Q: The target is HldE, from bacteria, and the binder is an 89-residue minibinder. Every structure and binding result discussed here comes from computer prediction, not from measurement.

Target sequence: MIEQRKKIIVYTVGVWDMFHIGHLKLLKAAKALGDLLIVGVNTDALVKEYKGHYPLLCWEDRAAVVEACRFVDMVIPAVSLEKDKLLEEIDADILVHGNDKKILGHDYMIRNNRRVVYLPYTEGRSSSTLRKTLKRYYEEQIRMESGRA
Starting binder sequence: MEESIEELRAIFDRARAERRALAERRRDASPEERAAIVEEWNELGRVLRQVIIALRRRGAPVSREQVEEARGAEGYSPDALARYVERQR

Modelled complex:
């Protein structure tokens, strides 16, 4: 009789604003660590609270795009940087983060004999970089429309 | 709890129906009533989410539409499914 292996649940979380190839690569790598990838999408209120400004795109749009990614099995709202109740609710086996600084939820995972994995983030393809590109584009369009010809 | 796949699917269908009924009631609710309805709607969404996780843990199929039904429930309550099951007794 073949014993059925327990499905491994991977959790990662972010803003996922202006979804780009760096996001896709991170989600692909996270999915490869287990069987089910659950992705937290920070609410607009949470992002405003800790960053001082809203995301460019609303939560509903960011969540829908992430959920459409073929590596993602479920999306949930992330309403707090604290993760213990969320990690308990989804019964996460692996917590993934995109940098090497210790994140909230690390101690919960270790205390419960679970894994925390830190994956490198692609610097040149961030929401910040895209936002700067759009800003330059708009500034160029406004300048041209002001009749400098 | 150790609910069977069949029991989990029945729970999903029941909680989904209750959640849809709450969405209908919300349209006509006062601001005070609406706040309570939204919290119950969120709690039922947590139940749906936990059922989906339990089904997937066991390798049972879950449709994209079912996952979308649970989307948007805010807040975390690890015992939401257990509480829901207890209320059915």
């Amino acid at each position: 009789m073949i014993e059925q292996r327990k499905k491994i649940i991977v959790y990662t979380v972010g803003v996922w604003d202006m979804f780009h190839i760096g996001h896709l690569k991170l989600l692909k790598a996270a999915k490869a660590l287990g069987d089910l990838l659950i992705v937290g999408v920070n609410t607009d209120a949470l992002v405003k609270e800790y960053k001082g400004h809203y995301p460019l795109l609303c939560w509903e749009d960011r969540a829908a795009v992430v959920e459409a990614c073929r590596f993602v099995d479920m999306v949930i709202p992330a309403v707090s940087l604290e993760k213990d109740k969320l990690l308990e609710e989804i019964d996460a086996d692996i917590l993934v983060h995109g940098n090497d600084k210790k994140i909230l939820g690390h101690d919960y995972m270790i205390r419960n004999n679970r894994r925390v994995v830190y994956l490198p983030y692609t610097e040149g393809r961030s929401s910040s970089t895209l936002r700067k590109t759009l800003k330059r584009y708009y500034e160029e369009q406004i300048r041209m429309e002001s009749g400098r010809a | 709890m150790e609910e069977s796949i069949e029991e989990l699917r029945a729970i999903f269908d029941r909680a989904r129906a209750e959640r849809r009924a709450l969405a209908e009631r919300r349209r006509d609710a006062s601001p005070e009533e609406r706040a309570a309805i939204v919290e119950e709607w969120n709690e039922l969404g947590r139940v749906l989410r936990q059922v989906i996780i339990a089904l997937r843990r066991r390798g049972a199929p879950v449709s994209r539409e079912q996952v979308e039904e649970a989307r948007g429930a805010e807040g975390y309550s690890p015992d939401a499914l257990a509480r829901y099951v207890e209320r059915q007794r």

The first round combines Arg46Phe + Gln50Asn + Arg71Ile. The first two positions are in the binder's helix 2, the third in the loop after helix 3. What happens?

A: Predicted affinity is far lower, so the starting design remains the incumbent. Its Gln50 lies against the target's Glu89, and its Arg71 forms a salt bridge with the target's Glu67. The variant has no reliably predicted placement, so its new contacts can't be read. Losing two positive charges near acidic residues may contribute, but the three substitutions can't be separated.

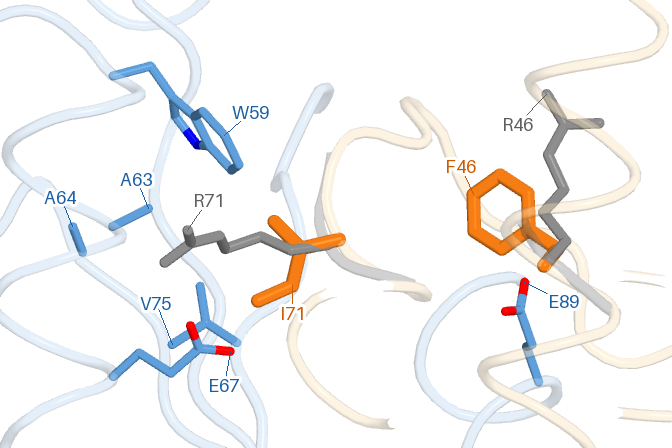
Arg46Phe and Arg71Ile near the target's Trp59, Glu67 and Glu89, with old side chains gray, new ones orange and target residues blue; the variant is laid onto the earlier design's pose. Only one of the repeated predictions is pictured each time, with dashes for its possible hydrogen bonds; the text counts only contacts that most of the models share.

Q: Next is Asn42Glu + Arg49Asn, both in helix 2. How does the pair compare with the starting design?

A: The pair is predicted to weaken binding severely, and the incumbent stays. Asn42 has no steady target contact, whereas Arg49 lies on the target's Met74 and Ile76 and forms a salt bridge with its Glu89. Again the variant has no dependable pose. Asparagine carries no charge to pair with Glu89, a plausible reason for the loss, though this round alone doesn't isolate it.

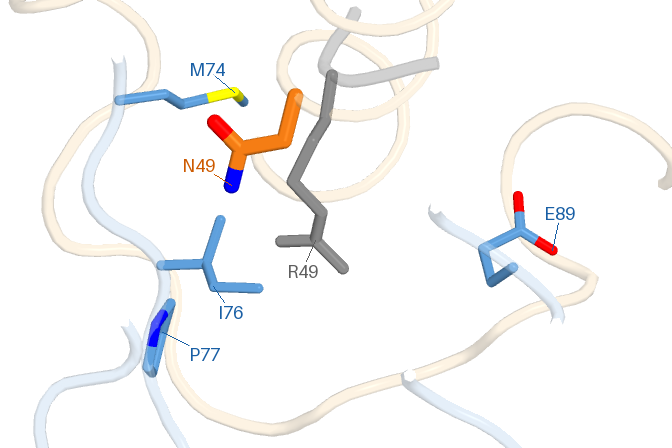
Arg49Asn, with the target's Met74, Ile76, Pro77 and Glu89.

Q: Another helix 2 set: Trp41Tyr + Leu48Met + Arg56Leu. What is its effect?

A: Predicted affinity is higher, and all three substitutions are carried forward. Positions 41 and 48 have no steady target contact before or after. Arg56 touches the target's Leu36 and Asp73 and hydrogen-bonds to the backbone of Asp73; Leu56 keeps only Leu36. A greasy side chain suits that greasy neighbor, which may outweigh the lost hydrogen bond, but credit belongs to the set.

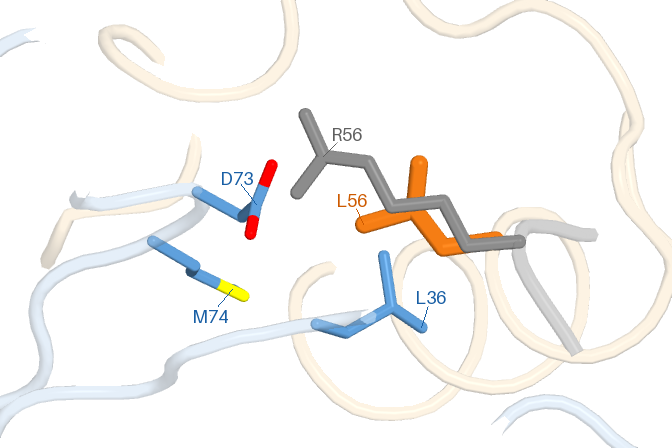
Arg56Leu, with the target's Leu36, Asp73 and Met74.

Q: Now a single substitution in helix 3, Val67Arg. Does it change the picture?

A: Yes, it is computed to be favorable and becomes part of the incumbent. Val67 touches the target's Met74. Arg67 gives that up and instead hydrogen-bonds to the backbone of the target's Asp73. The likely benefit is a positive charge placed near an acidic residue.

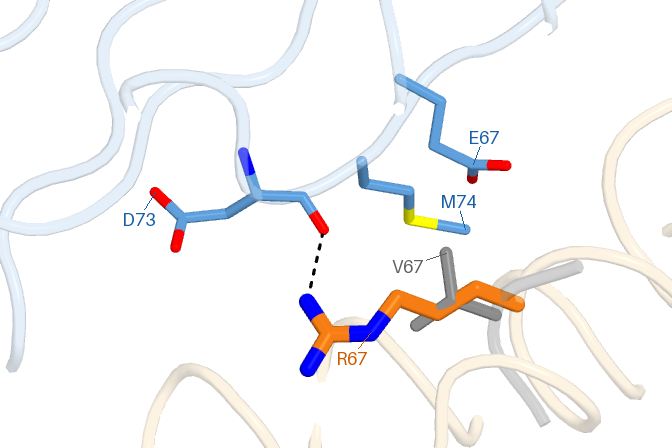
Val67Arg, with the target's Glu67, Asp73 and Met74.

Q: The neighboring helix 3 position is next, with Glu68Arg. What does reversing its charge do?

A: It brings a further predicted gain and is carried forward. The binder's Glu68 sits near the target's Glu67, negative beside negative. Arg68 forms a salt bridge with that same residue, so replacing repulsion with attraction is the probable explanation.

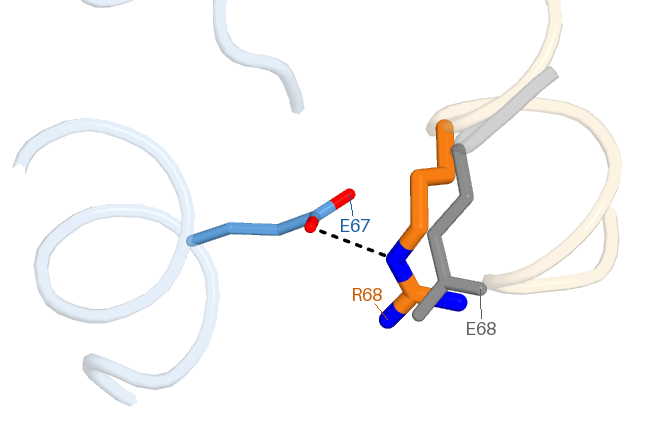
Glu68Arg, with the target's Glu67.

Q: What follows from Ile52Met + Arg68Glu + Pro78Glu, spanning helix 2, helix 3 and the loop before helix 4?

A: A large predicted loss, so the incumbent is unchanged. Met52 still touches the target's Met74, as Ile52 does. Glu68 restores the clash of charge with the target's Glu67, while Glu78 keeps contact with the target's Glu88 but loses Glu89 and adds a second like-charged pair. Extra negative charge against an acidic surface probably hurts, though the shares of the three are unknown.

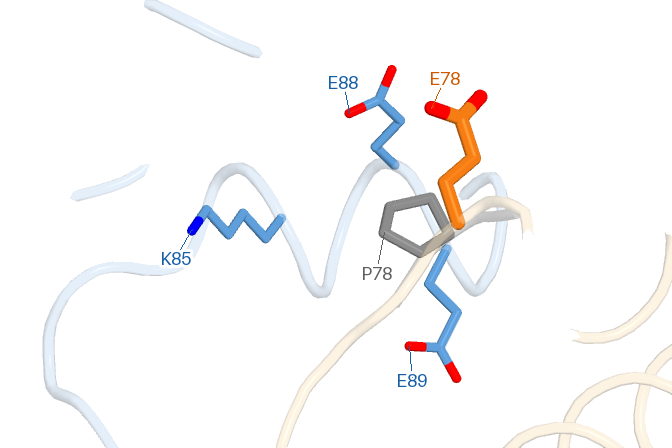
Pro78Glu, with the target's Lys85, Glu88 and Glu89.

Q: Asn42Glu returns, this time alone. How does it fare?

A: Predicted affinity is essentially unchanged, and Asn42 is retained. Neither side chain makes a steady target contact, which fits the flat result. It also makes Arg49Asn the likelier source of the earlier pair's loss, although the surrounding design has changed since then.

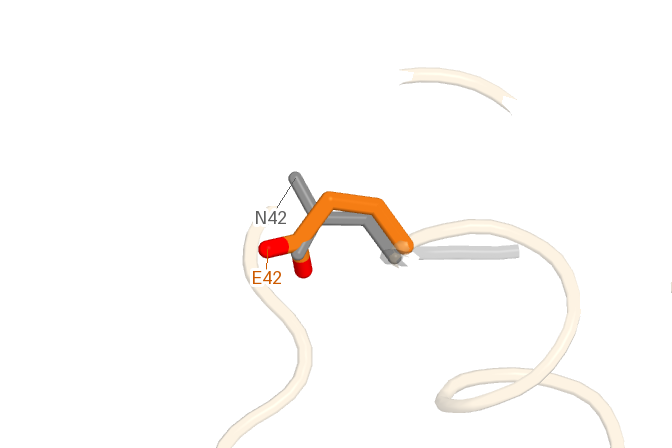
Asn42Glu, with no target residue close enough to be drawn.

Q: Consider Arg57His + Arg71Ile + Tyr76Glu, one position in helix 2 and two in the loop after helix 3. What is the outcome?

A: The combination is computed to be strongly unfavorable and is dropped. Arg57 forms salt bridges with the target's Asp91 and Asp93; His57 loses both, keeping contacts with Lys6, Lys7 and Ile9. Ile71 gives up the salt bridge with the target's Glu67, and Glu76 loses hydrogen bonds to the backbone of Pro77 and Val79. Lost charge pairing is a reasonable suspect, but no single change can be blamed.

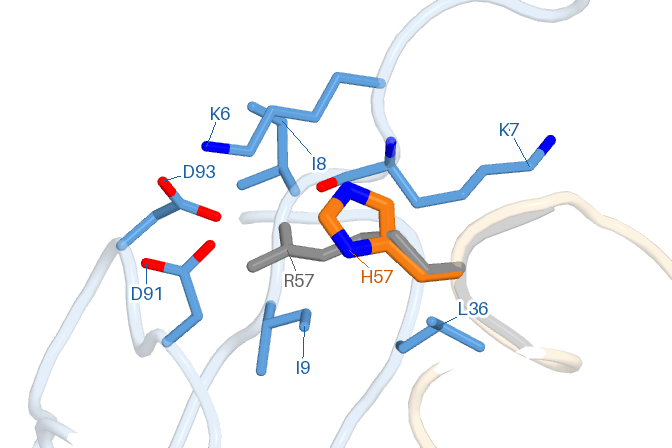
Arg57His, with the target's Lys6, Lys7, Ile9, Asp91 and Asp93 among the residues shown.

Q: In the same loop, Glu74Asp shortens an acidic side chain. Does that matter?

A: Not noticeably: predicted binding stays level, and the incumbent keeps Glu74. Its contact with the target's Val79 nearly disappears with aspartate, while the binder's Pro78 gains one with the target's Lys85. The Val79 contact therefore seems to contribute little.

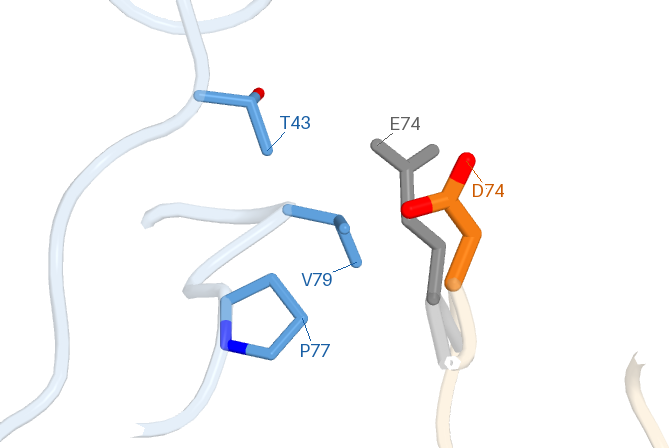
Glu74Asp, with the target's Thr43, Pro77 and Val79.

Q: What about Arg71Lys + Gly72Asn, side by side in that loop?

A: Predicted affinity is lower, and neither is kept. Lys71 preserves both the contact with the target's Trp59 and the salt bridge with its Glu67. Position 72 has only marginal contact either way. Elsewhere, Arg64 loses its hydrogen bond to the backbone of the target's Val72, but the contacts don't clearly explain the drop.

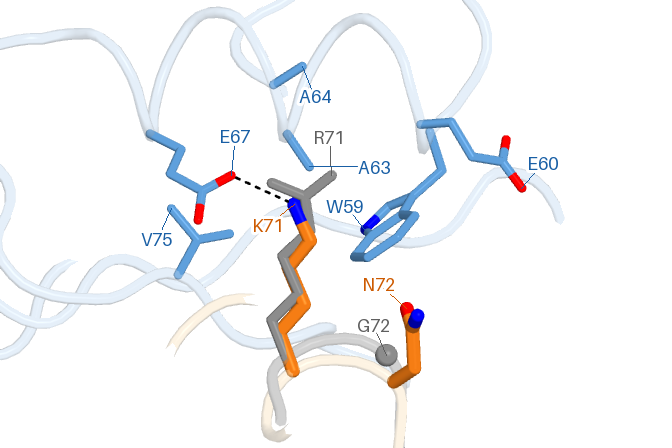
Arg71Lys and Gly72Asn, with the target's Trp59 and Glu67 among the residues shown.

Q: Gln66Leu + Ser77His pairs a helix 3 position with a loop position. Where does it land?

A: This pair is predicted to strengthen binding, and both substitutions join the incumbent. Position 66 has no steady target contact before or after. At 77, the binder's backbone hydrogen-bonds to the target's Glu89 with either residue. Small contact shifts elsewhere go both ways, so the source of the gain remains unclear.

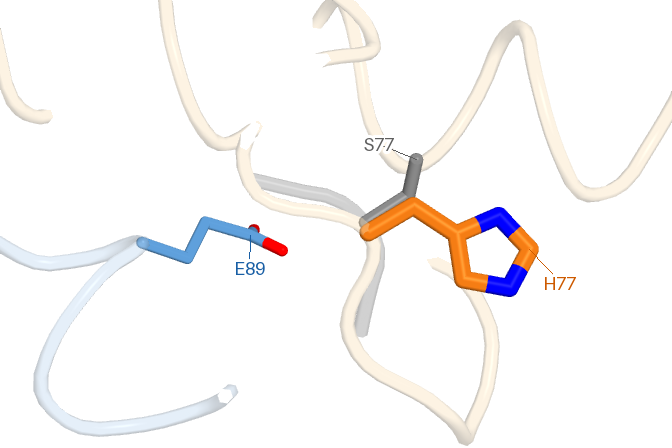
Ser77His, with the target's Glu89.

Q: Tyr76Val removes an aromatic ring from the loop. What does the model predict?

A: It predicts weaker binding, so Tyr76 stays. Tyrosine touches the target's Ile76, Pro77, Lys85, Leu86 and Glu89 and hydrogen-bonds to the backbone of Pro77. Valine keeps only the contacts with Lys85, Leu86 and Glu89. Being smaller and unable to make that side-chain hydrogen bond, it probably covers this patch less well.

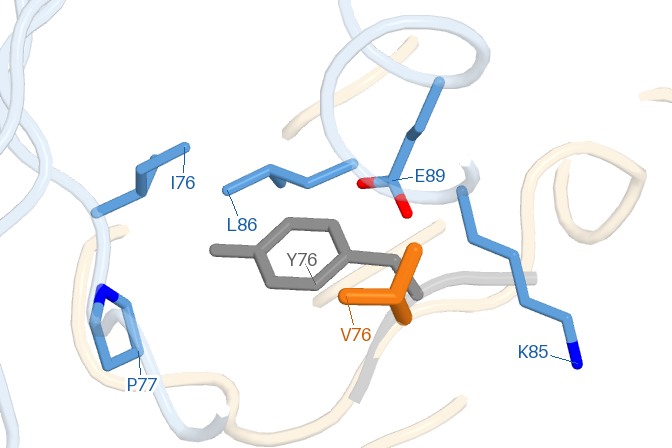
Tyr76Val, with the target's Ile76, Pro77, Lys85, Leu86 and Glu89.

Q: Back in helix 2, how does Ile52Val compare?

A: It is predicted to be about equal to the incumbent, which keeps Ile52. Both side chains touch the target's Met74. They are similarly greasy, so this spot apparently tolerates the slightly smaller one.

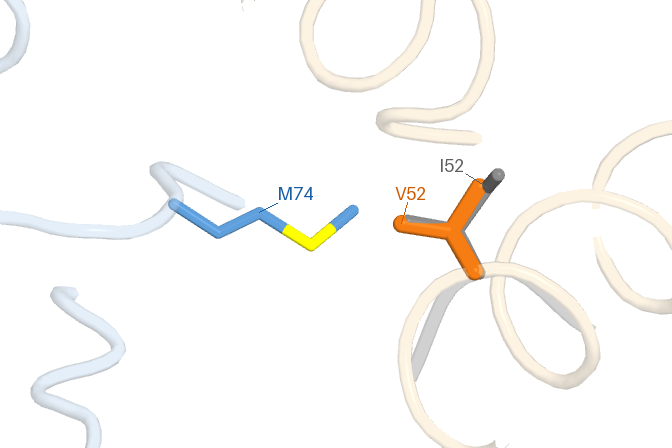
Ile52Val, with the target's Met74.

Q: And Leu56Val, another small trim in the same helix?

A: Here the predicted loss is large, and Leu56 remains. Valine still touches the target's Leu36, but the binder's Ile53 loses Met74, and Arg57 loses contact with Asp91 and a backbone-to-backbone hydrogen bond with Lys7. The smaller side chain may fill the space less well and disturb its neighbors, though the size of the loss is hard to read from contacts alone.

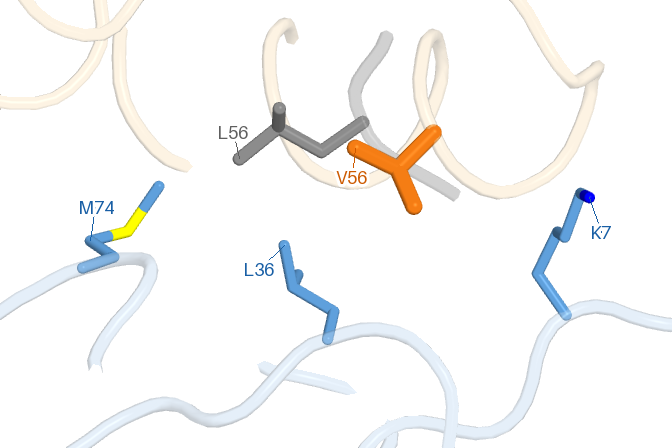
Leu56Val, with the target's Lys7, Leu36 and Met74.

Q: Arg67Asp + His77Phe changes helix 3 and the loop together. What is the result?

A: The result is a severe predicted loss, and both are rejected. Arg67 has a salt bridge with the target's Asp73 and hydrogen-bonds to its backbone; Asp67 loses both and sits near the like-charged Glu67. Phe77 retains the backbone hydrogen bond to Glu89. The charge reversal is the likelier culprit, but the pair doesn't prove it.

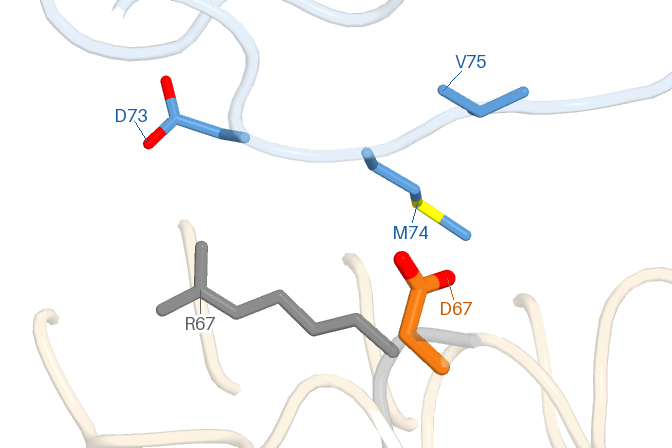
Arg67Asp, with the target's Asp73, Met74 and Val75.

Q: Leu56Asp + Arg71Met follows, in helix 2 and the loop. Which way does it go?

A: Sharply down in predicted affinity, leaving the incumbent in place. Asp56 still touches the target's Leu36, but it sets a charge against a greasy residue. Met71 swaps Trp59 and the salt bridge with Glu67 for contact with Val75. Both changes look like poorer chemical matches, with their separate effects unresolved.

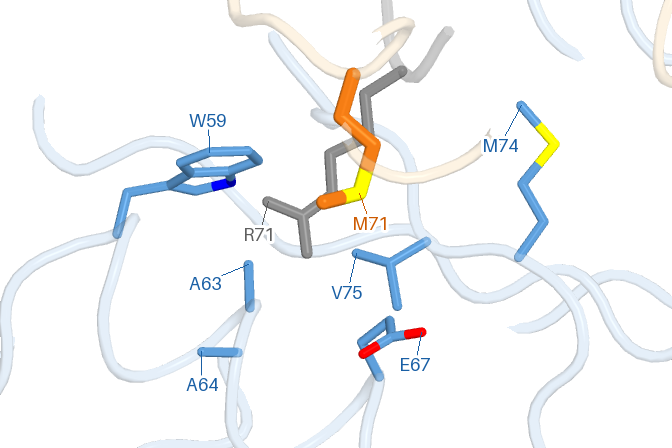
Arg71Met, with the target's Trp59, Glu67, Met74 and Val75 among the residues shown.

Q: Arg64Lys keeps the positive charge in helix 3. Is the exchange felt?

A: Hardly; predicted affinity is about the same, and Arg64 is retained. Arginine hydrogen-bonds to the backbone of the target's Val72 and Asp73, whereas lysine has only slight contact with Glu67. Those hydrogen bonds therefore appear to add little overall, perhaps because the charge is preserved.

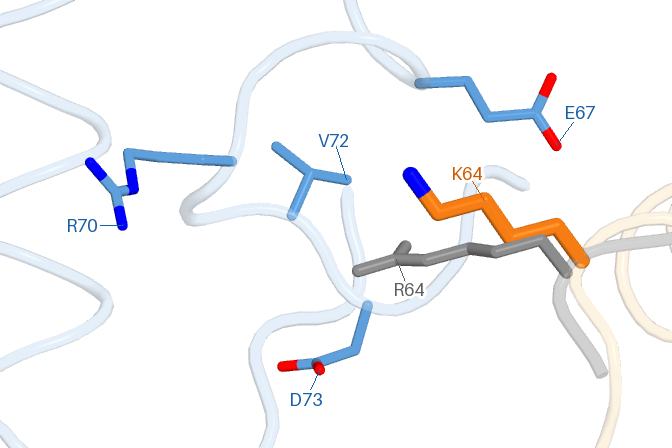
Arg64Lys, with the target's Glu67, Arg70, Val72 and Asp73.

Q: Then Ile52Phe + Gly72Ala + Pro78Val, one in helix 2 and two in the loop?

A: The trio is computed to be highly unfavorable and goes no further. Ile52 touches the target's Met74, and Pro78 touches Lys85, Glu88 and Glu89, while Gly72 contributes little contact. No trustworthy pose emerges for the variant. The bulk of phenylalanine might be a problem, but nothing here isolates it.

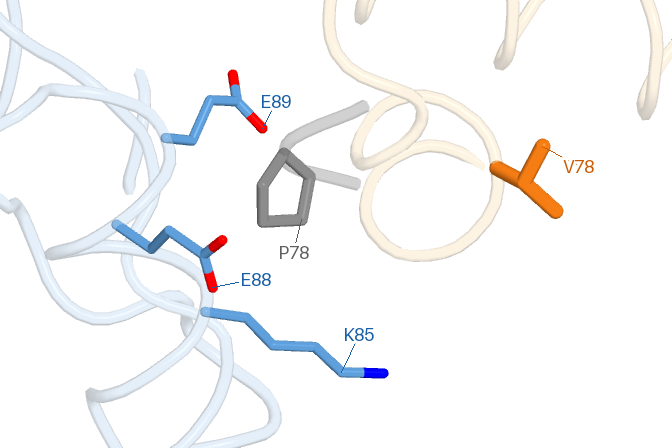
Pro78Val, with the target's Lys85, Glu88 and Glu89; the variant is laid onto the earlier design's pose.

Q: Arg49Tyr tests an aromatic residue in helix 2. What comes of it?

A: A large predicted loss, so Arg49 stays. Arginine forms a salt bridge with the target's Glu89. Tyrosine touches Ile76 and Glu89 and even hydrogen-bonds to Glu89, but it carries no positive charge, which probably matters more here. Contacts made by the binder's Ile53, Arg57 and Glu74 also thin out.

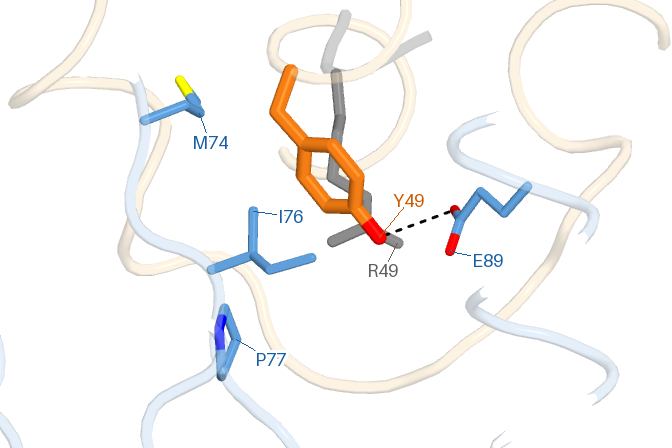
Arg49Tyr, with the target's Met74, Ile76, Pro77 and Glu89.

Q: Which design is the overall best, then?

A: It is the incumbent set by Gln66Leu + Ser77His, which also carries Trp41Tyr, Leu48Met, Arg56Leu, Val67Arg and Glu68Arg. Its predicted affinity is far higher than the starting design's.

Final binder sequence: MEESIEELRAIFDRARAERRALAERRRDASPEERAAIVEEYNELGRVMRQVIIALLRRGAPVSRELRREARGAEGYHPDALARYVERQR

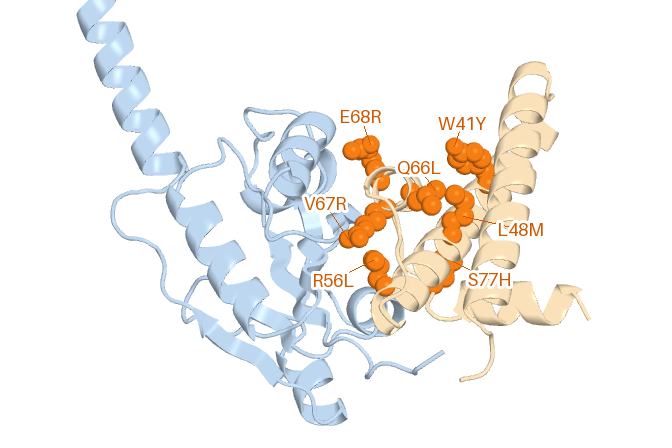
The whole final complex, with the target pale blue, the binder pale orange and the side chains that differ from the start shown as orange spheres.

Q: What does this target want from a binder?

A: The predictions favor positive charge facing its acidic residues. Arg49 opposite Glu89, Arg67 opposite Asp73 and Arg68 opposite Glu67 have the clearest support, each from a single substitution. Arg57, opposite Asp91 and Asp93, and Arg71, opposite Glu67, look valuable too, but were only changed alongside other positions. Position 64 accepts arginine or lysine.

Between these charges, the predictions favor greasy side chains of fitting size. Leucine is preferred at 56, against Leu36, where valine alone costs a lot. Isoleucine or valine serves at 52, against Met74. Tyr76 is worth keeping for its broad contact around Pro77 and Leu86. His77 came with Leu66, so their shares of the gain are unknown.

What to avoid is negative charge at 67 or 68, and probably at 56 and 78, where the evidence comes from combined substitutions. Positions 42 and 74 appear forgiving of the small changes tried there.